Mutating a nanobody against a bacterial OsmC family protein

The target is a bacterial OsmC family protein, with this sequence: MRTESEHLQSGNKIITDAPIDNEGKGEGFSPTDLVATSLANCMLTIMGIVARRHKVNIDGTRADVEKIMGTEPRRITEIQIEFYFPGNYDSKTKTILEKAALNCPVAKSLAESLQQSIGFNFSDQV

The starting nanobody, numbered sequentially along its chain, is: QVQLAESGGGLVQAGGSLRLSCAASGRTDSIVAMGWFRQAPGKERDFVAGIIWRAGETYYADSVKGRFTITRDNYKNTLYLQMDSLKPEDTAVYYCKGRNRIRGTGKHYNVWGQGTLVTVSS

Predicted starting complex, target first:
């Protein structure tokens, strides 16, 4: 099953498909993928705003996002996000970015029963 | 918790090759990233190569680029380092390192293997 949504002001569109394990074709983002991605994107957006205010460059930050699905009922039980930052930052900056991400509007809007496991990786090596 | 075990070290002639392995066990679903470090006698432990576990993105120290290849097998939870065109200056104890998620949090912990000796003779 595919759906289409249009953002009326811009005309931009989002296409969804059900995952293969739920009668979909697995050819794109599922609705639950959008929920997980929206959390990461909200955090990235808020961190970008805060970084700009503090004159810090975090361009190139990436997120690895995984949703964990439960059964009975079928729902997202956990969203795991690992952010990978492109540079070295002092500890004050790291704290500011982390607090901004964890308090983003999407994070505050999700159900308490949905575990948010959010990691921040500032090293240029593992 | 995660435990790491290296293997594959040994003695090799300059220009030769070795492949190191690092098997992860325990709570391997917590692995975020893994890498190789090395320590020559009297020197600090230096980064060699790393991989982000799920995404597969790799990183290399400049001194090994083009000669070493890091890979992983997600199913076996095993990290590999293929070392080609070995030089005497690659002689070191090689350590496997894992960066792991603490359950139900965004915090991390690091785990080190015990090391495997690589000696490159001229």
């Amino acid at each position: 099953m595919r759906t289409e949504s249009e953002h009326l002001q811009s005309g931009n569109k989002i296409i969804t498909d059900a995952p293969i394990d739920n009668e979909g074709k697995g050819e794109g983002f599922s609705p639950t993928d959008l929920v997980a991605t929206s959390l990461a994107n909200c955090m990235l957006t808020i961190m970008g705003i805060v970084a700009r205010r503090h004159k810090v460059n975090i361009d190139g930050t990436r997120a690895d996002v995984e949703k964990i699905m439960g059964t009975e009922p079928r729902r997202i039980t956990e969203i795991q996000i690992e952010f990978y930052f492109p540079g070295n930052y002092d500890s004050k900056t790291k704290t500011i970015l982390e607090k901004a991400a964890l308090n983003c509007p999407v994070a505050k809007s999700l159900a308490e029963s949905l575990q948010q496991s959010i990691g921040f990786n500032f090293s240029d090596q593992v | 918790q995660v435990q790491l075990a290296e293997s594959g070290g040994g003695l090799v002639q300059a220009g030769g090759s070795l492949r190191l392995s690092c098997a992860a066990s325990g709570r391997t679903d917590s692995i975020v990233a893994m890498g190789w470090f090395r320590q020559a006698p009297g020197k600090e432990r230096d980064f060699v190569a790393g991989i982000i576990w799920r995404a597969g993105e790799t990183y290399y120290a400049d001194s090994v680029k083009g000669r070493f290849t890091i890979t992983r097998d997600n199913y076996k939870n095993t990290l590999y380092l293929q070392m080609d065109s070995l030089k005497p200056e690659d002689t070191a104890v090689y350590y496997c390192k894992g960066r792991n998620r603490i359950r139900g949090t965004g915090k991390h912990y690091n785990v080190w293997g015990q090391g495997t000796l690589v000696t490159v003779s001229s």

All structures and binding effects described here are computed predictions, not measurements.

What does A33P/E57S/Y59H do to the starting design, our first baseline? Ala33 in CDR1 rests on target Val126, while Glu57 and Tyr59 in CDR2 make a salt bridge and a hydrogen bond with target Arg62. The variant ranks far worse, with no reliable pose. Losing the charge pair or constraining the backbone with proline could be responsible.

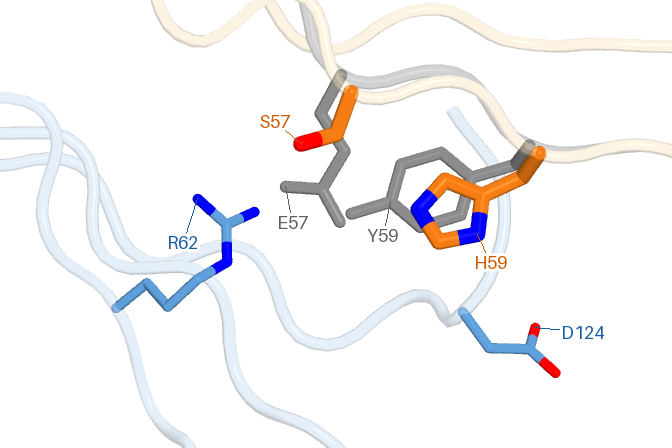
Y59H and E57S near target Arg62 and Asp124, overlaid on the earlier pose, with old side chains gray, new ones orange and target residues blue. In every panel, a dashed line is a polar contact in that particular model; the text follows the consensus of the predictions, so the two can differ.

How does V32Y/I52F fare? Val32 in CDR1 lies against target Glu82, and Ile52 in CDR2 against target Tyr84. Predicted binding is greatly reduced, and the nanobody cannot be placed with confidence. Two aromatic rings may be too bulky here.

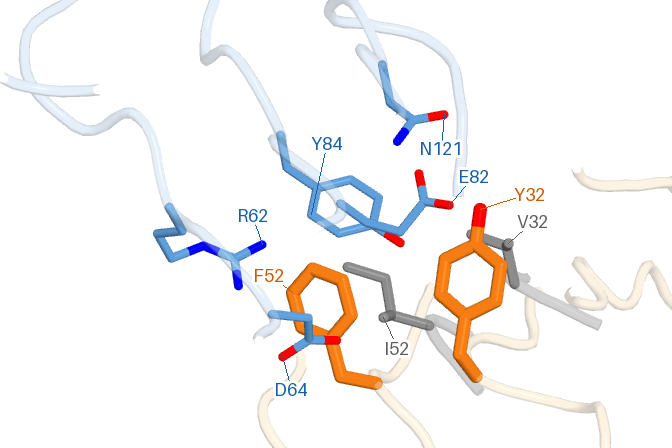
I52F and V32Y with target Arg62, Asp64, Glu82, Tyr84 and Asn121.

What follows from V32N/K97Y/R101H? Besides Val32, this changes two CDR3 residues: Lys97, which touches target Val126 and hydrogen-bonds to its backbone, and Arg101, which hydrogen-bonds to target Gln80 and pairs with target Glu82. The variant is far inferior by the score and has no dependable pose. Removing two positive charges from an acidic surface is a plausible cause.

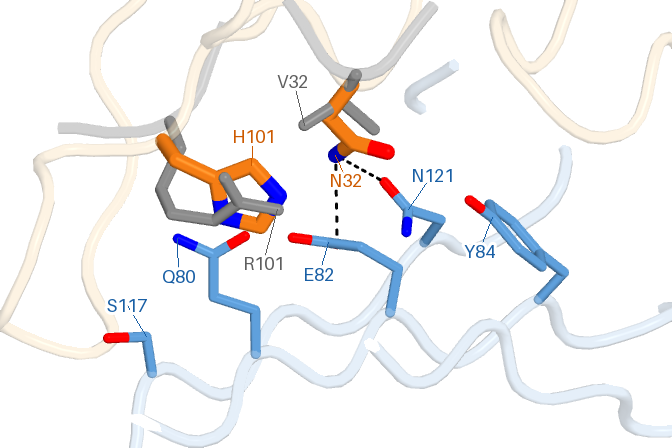
R101H and V32N with target Gln80, Glu82, Tyr84, Ser117 and Asn121.

Does M34I matter, given that Met34 in CDR1 only grazes target Val126? Predicted binding is essentially unchanged, so the baseline stays. Ile34 makes no lasting contact, and nanobody Ala33 and Phe47 lose their packing on target Val126 and Gln125, apparently at little cost.

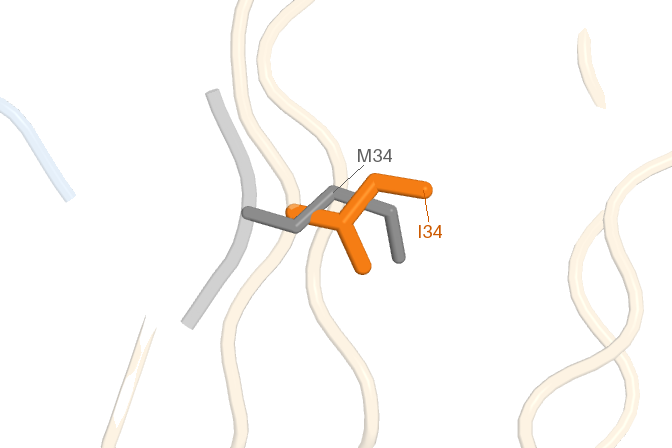
M34I, with no target residue close enough to draw.

What if E57D shortens the nanobody's salt-bridge partner for target Arg62? The variant ranks about the same and is not kept. Asp57 retains the bridge and also lies against Arg62, suggesting that either acid can reach.

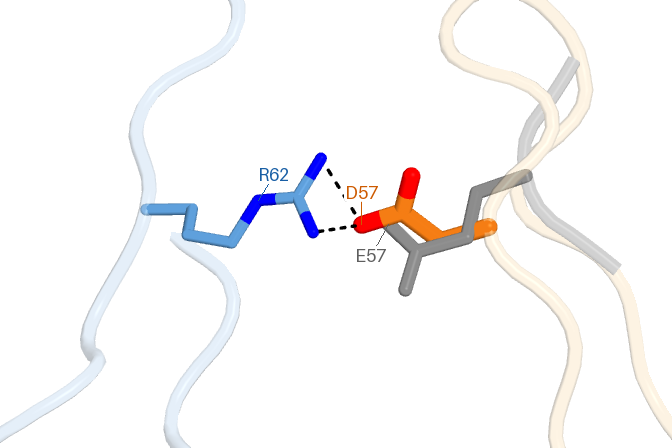
E57D with target Arg62.

What is the effect of A33K/G50I/R99G? Ala33 contacts target Val126, Gly50 in CDR2 brushes it, and Arg99 in CDR3 hydrogen-bonds to target Asn121. The combination is expected to reduce affinity sharply, and no credible pose emerges. Crowding near Val126 and the loss of the arginine are both possible explanations.

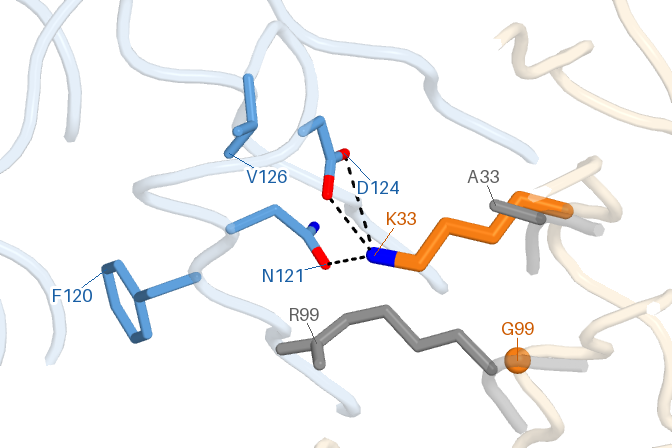
A33K and R99G with target Phe120, Asn121, Asp124 and Val126.

Where does V32L/I51L/G104T rank? Val32 meets target Glu82, Ile51 in CDR2 scarcely reaches target Val126, and the backbone of Gly104 in CDR3 hydrogen-bonds to target Gln115. It ranks far worse, with an uncertain pose. The old contacts do not reveal which mutation is responsible.

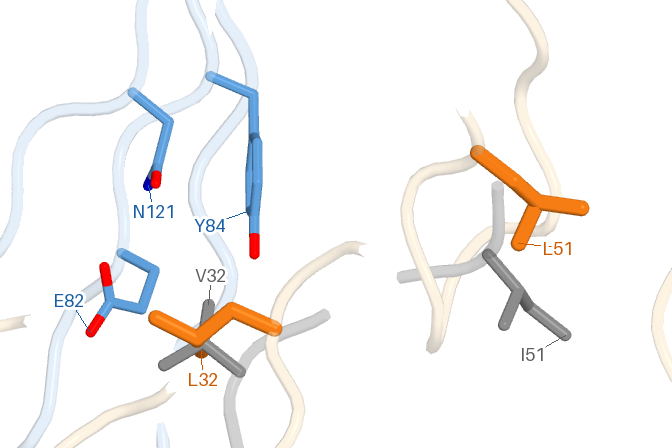
V32L and I51L with target Glu82, Tyr84 and Asn121.

How does A33E/E57D/N110D compare? Ala33 and Glu57 contact target Val126 and Arg62, respectively, while Asn110 in CDR3 has no regular partner. Predicted binding is heavily reduced, and no pose is trustworthy. Since E57D alone was neutral, a charge beside hydrophobic Val126 is a suspect, though A33E is not tested alone.

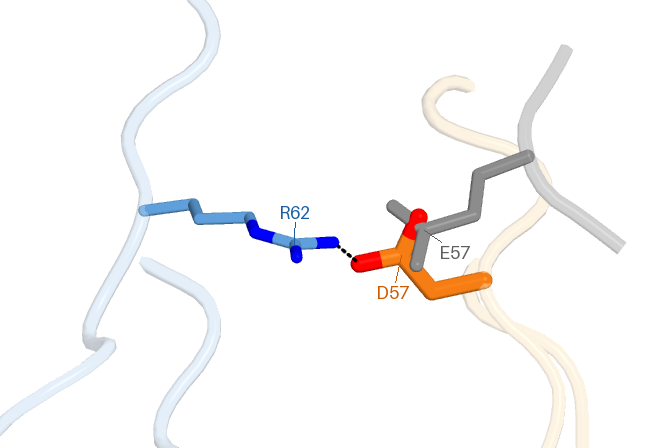
E57D with target Arg62.

What happens with K97P/G104A, at the nanobody residues that hydrogen-bond to target Val126 and Gln115? The pair is far inferior by the score and yields no convincing pose. Proline cannot donate lysine's hydrogen bond and may distort the base of CDR3, although G104A could also contribute.

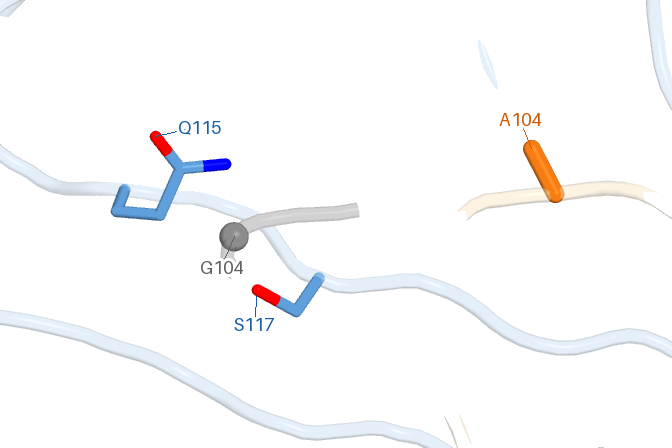
G104A with target Gln115 and Ser117, overlaid on the earlier pose.

What comes of I51E/R54N/R101H? Ile51 skims target Val126, Arg54 in CDR2 forms salt bridges with target Asp64 and Glu66, and Arg101 engages target Gln80 and Glu82. A large reduction in affinity is expected, with the pose unresolved. Removing two arginines and adding an acid probably suits this negative patch poorly.

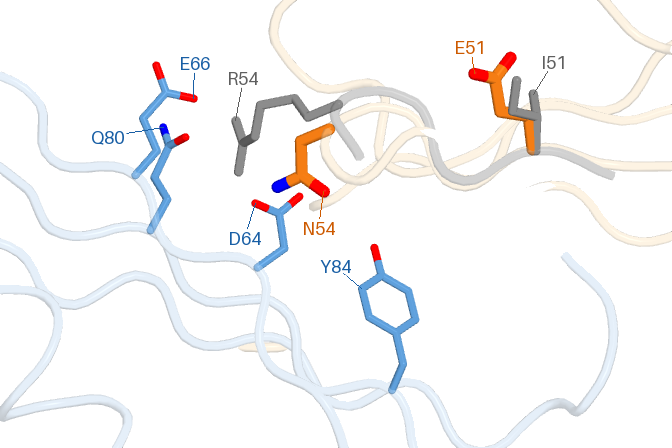
R54N and I51E with target Asp64, Glu66, Gln80 and Tyr84, overlaid on the earlier pose.

What does G35V/I52L/G106L change? Gly35 in CDR1 lightly touches target Val126, Ile52 leans on target Tyr84, and Gly106 in CDR3 skirts target Ser117, Ile118 and Gly119. The variant ranks much worse and lacks a reliable pose. Either glycine site may have too little room for a side chain.

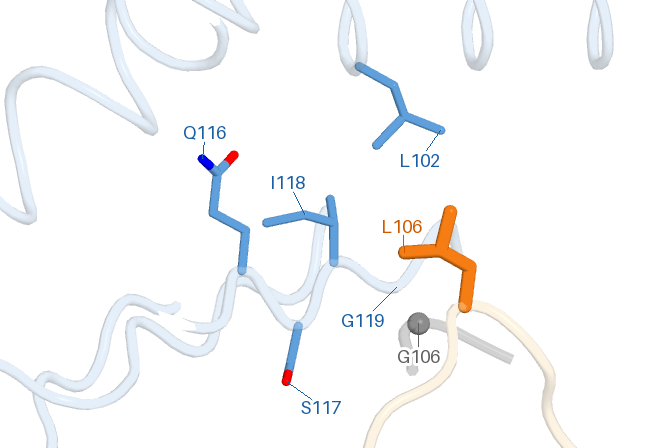
G106L with target Leu102, Gln116, Ser117, Ile118 and Gly119.

How does A33M/G104H fare, replacing the small nanobody residues at target Val126 and Gln115? Predicted binding is improved, and this becomes the baseline. Met33 spans target Tyr84, Asn121 and Val126, and His104 hydrogen-bonds to target Glu78. Nanobody Phe47 shifts from target Gln125 to Val126, Arg99 settles against Gln125, Tyr59 loses its bond to target Arg62, and Arg54 stops packing on target Glu66. Methionine's flexible, uncharged chain may fill spare space while histidine adds a polar link, but their contributions cannot be separated.

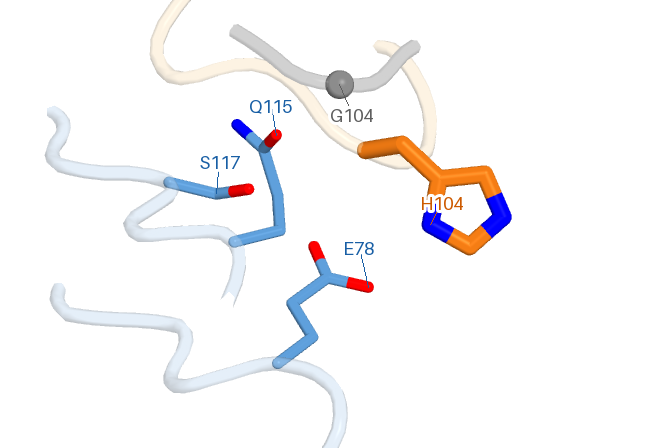
G104H with target Glu78, Gln115 and Ser117.

What does V32A/Y59W do to this baseline? Val32 lies on target Glu82, and Tyr59 now only brushes target Phe85. The pair is inferior by the score and is dropped. Ala32 just reaches target Tyr84, while Trp59 rests on target Val126. Nanobody Arg101 trades its salt bridge with target Glu82 for bridges with Asp64 and Glu66, and nanobody Ile102 gains a backbone bond to Glu82. These contacts do not readily explain the decline.

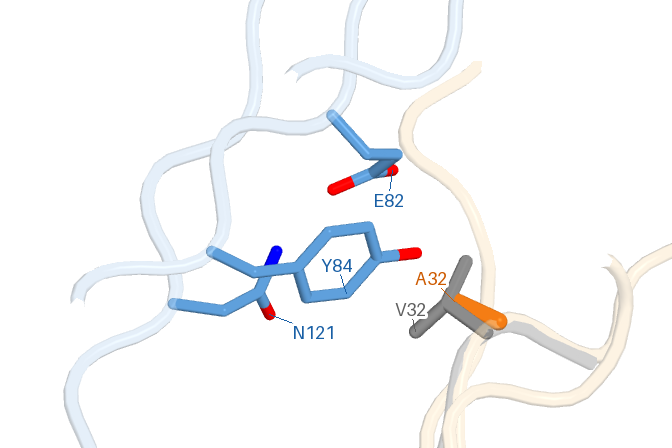
V32A with target Glu82, Tyr84 and Asn121.

And I52V/Y59W/N110D? Ile52 contacts target Tyr84, Tyr59 grazes target Phe85, and Asn110 has no steady partner. The combination is expected to enhance affinity and becomes the baseline. Val52 keeps the Tyr84 contact, Trp59 covers target Ser123 and Val126, and Asp110 faintly touches target Gln125. Nanobody Val32 gains contact with Tyr84, Met33 packs against Gln125 and Arg99 hydrogen-bonds to it, while Arg101 loses its bridge to target Glu82. Tryptophan's broad ring may help, but it also appeared in the previous trial, so its benefit is uncertain.

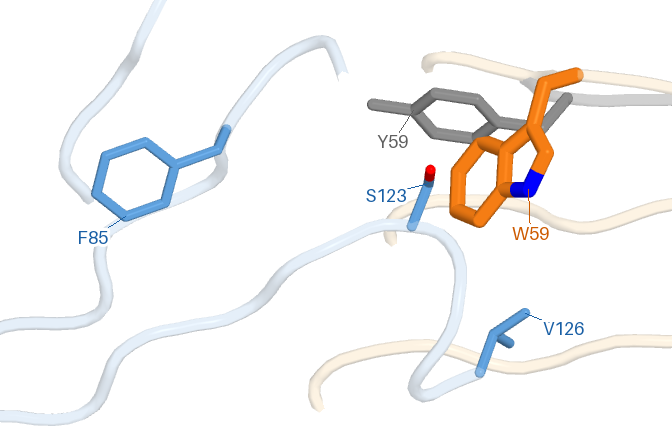
Y59W with target Phe85, Ser123 and Val126.

What is the result of G106H, where the nanobody's glycine passes lightly over target Ser117, Ile118 and Gly119? The variant ranks far worse. Yet His106 contacts target Leu102, Ser117 and Ile118 and hydrogen-bonds to the Ile118 backbone. Added contacts need not help: CDR3 may depend on glycine's size or flexibility, which would also fit the trial containing G106L.

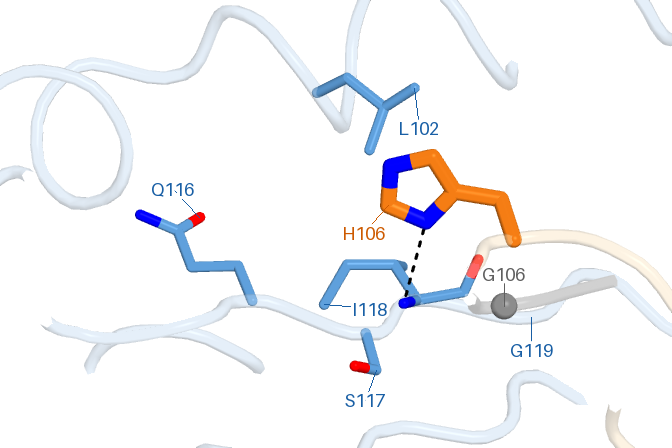
G106H with target Leu102, Gln116, Ser117, Ile118 and Gly119.

How about A55K, at a CDR2 alanine that hardly touches target Arg62? Predicted binding is about unchanged, and the baseline stands. Lys55 lies along Arg62, and nanobody Arg54 regains a salt bridge with target Asp64. Repulsion between Lys55 and Arg62 may offset these gains.

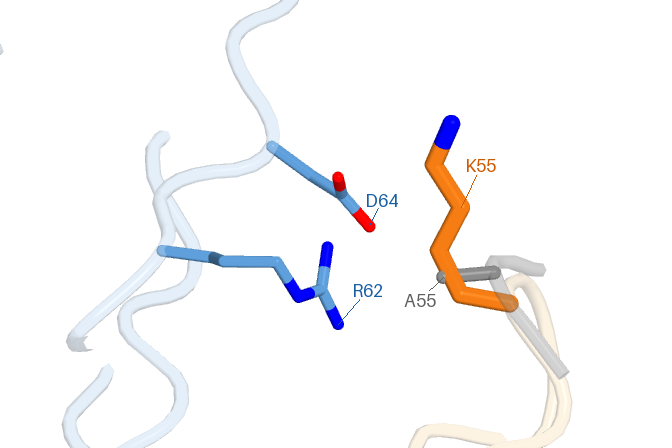
A55K with target Arg62 and Asp64.

What does R99S do? Nanobody Arg99 now hydrogen-bonds to target Asn121, Gln125 and the Phe120 backbone, and also lies against Gln125. The mutation is expected to reduce affinity greatly, leaving no dependable pose. Serine is probably too short to maintain this network, consistent with the trial containing R99G.

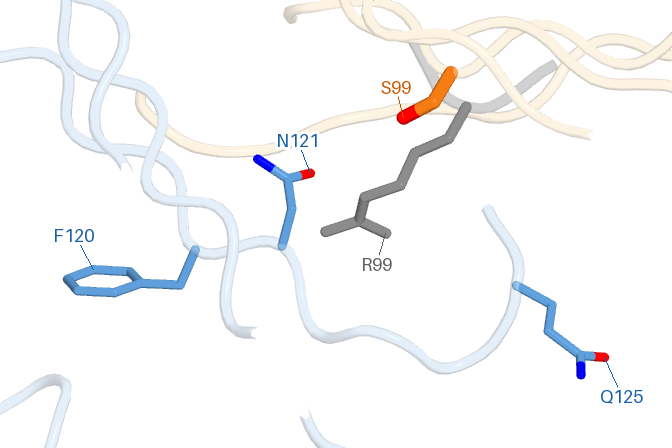
R99S with target Phe120, Asn121 and Gln125.

What happens when V32G removes the nanobody side chain resting on target Glu82 and Tyr84? The variant is superior by the score and becomes the baseline. Gly32 only grazes Tyr84, but nanobody Arg101 packs against Glu82, and Arg54 and Arg103 form salt bridges with target Asp64 and Glu66, respectively. Glycine's backbone freedom may let the loops settle. Size alone is a doubtful explanation, since the variant with alanine here ranked worse, albeit in a different background.

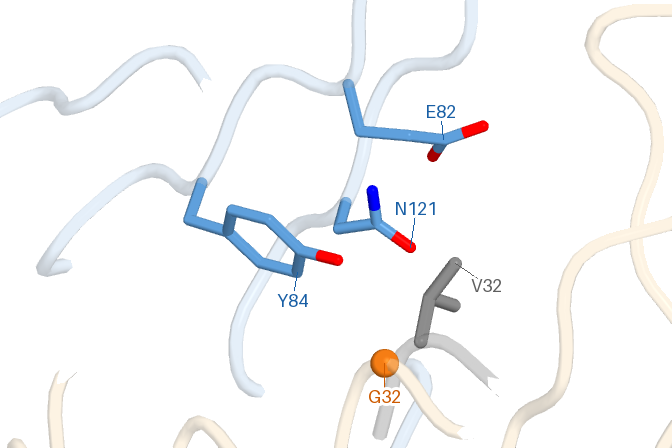
V32G with target Glu82, Tyr84 and Asn121.

The best design overall carries V32G/A33M/I52V/Y59W/G104H/N110D. It ranks far better than the start, with moderate confidence in its predicted interface. Its sequence is: QVQLAESGGGLVQAGGSLRLSCAASGRTDSIGMMGWFRQAPGKERDFVAGIVWRAGETWYADSVKGRFTITRDNYKNTLYLQMDSLKPEDTAVYYCKGRNRIRHTGKHYDVWGQGTLVTVSS

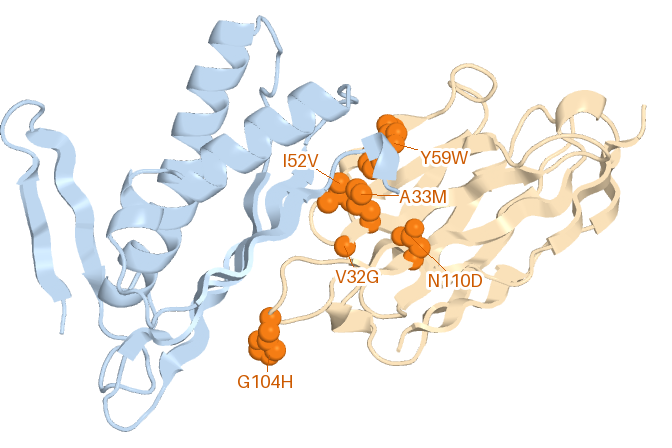
The final complex, with the target pale blue, the nanobody pale orange and side chains that differ from the start as orange spheres.

What does this target want from a binder? The predictions favor uncharged packing around target Tyr84 and Val126, supplied by nanobody Met33, Val52, Trp59 and framework Phe37 and Phe47, with Lys97 bonding to the Val126 backbone. They favor a long hydrogen-bond donor at nanobody position 99, where arginine links target Phe120, Asn121 and Gln125. The target's acidic strands appear to suit basic and polar partners: nanobody Arg54 for Asp64, Arg103 for Glu66, His104 for Glu78, and Arg101 and His108 for Glu82. Target Arg62 accepts either acid at nanobody position 57.

Glycine is favored at nanobody positions 32 and 106. The clearest changes to avoid are shortening Arg99 and putting a bulky residue at 106. The predictions also disfavor charge or proline at 33, replacing Lys97 and removing the arginines that face the acidic patch, though that evidence comes only from combined mutations.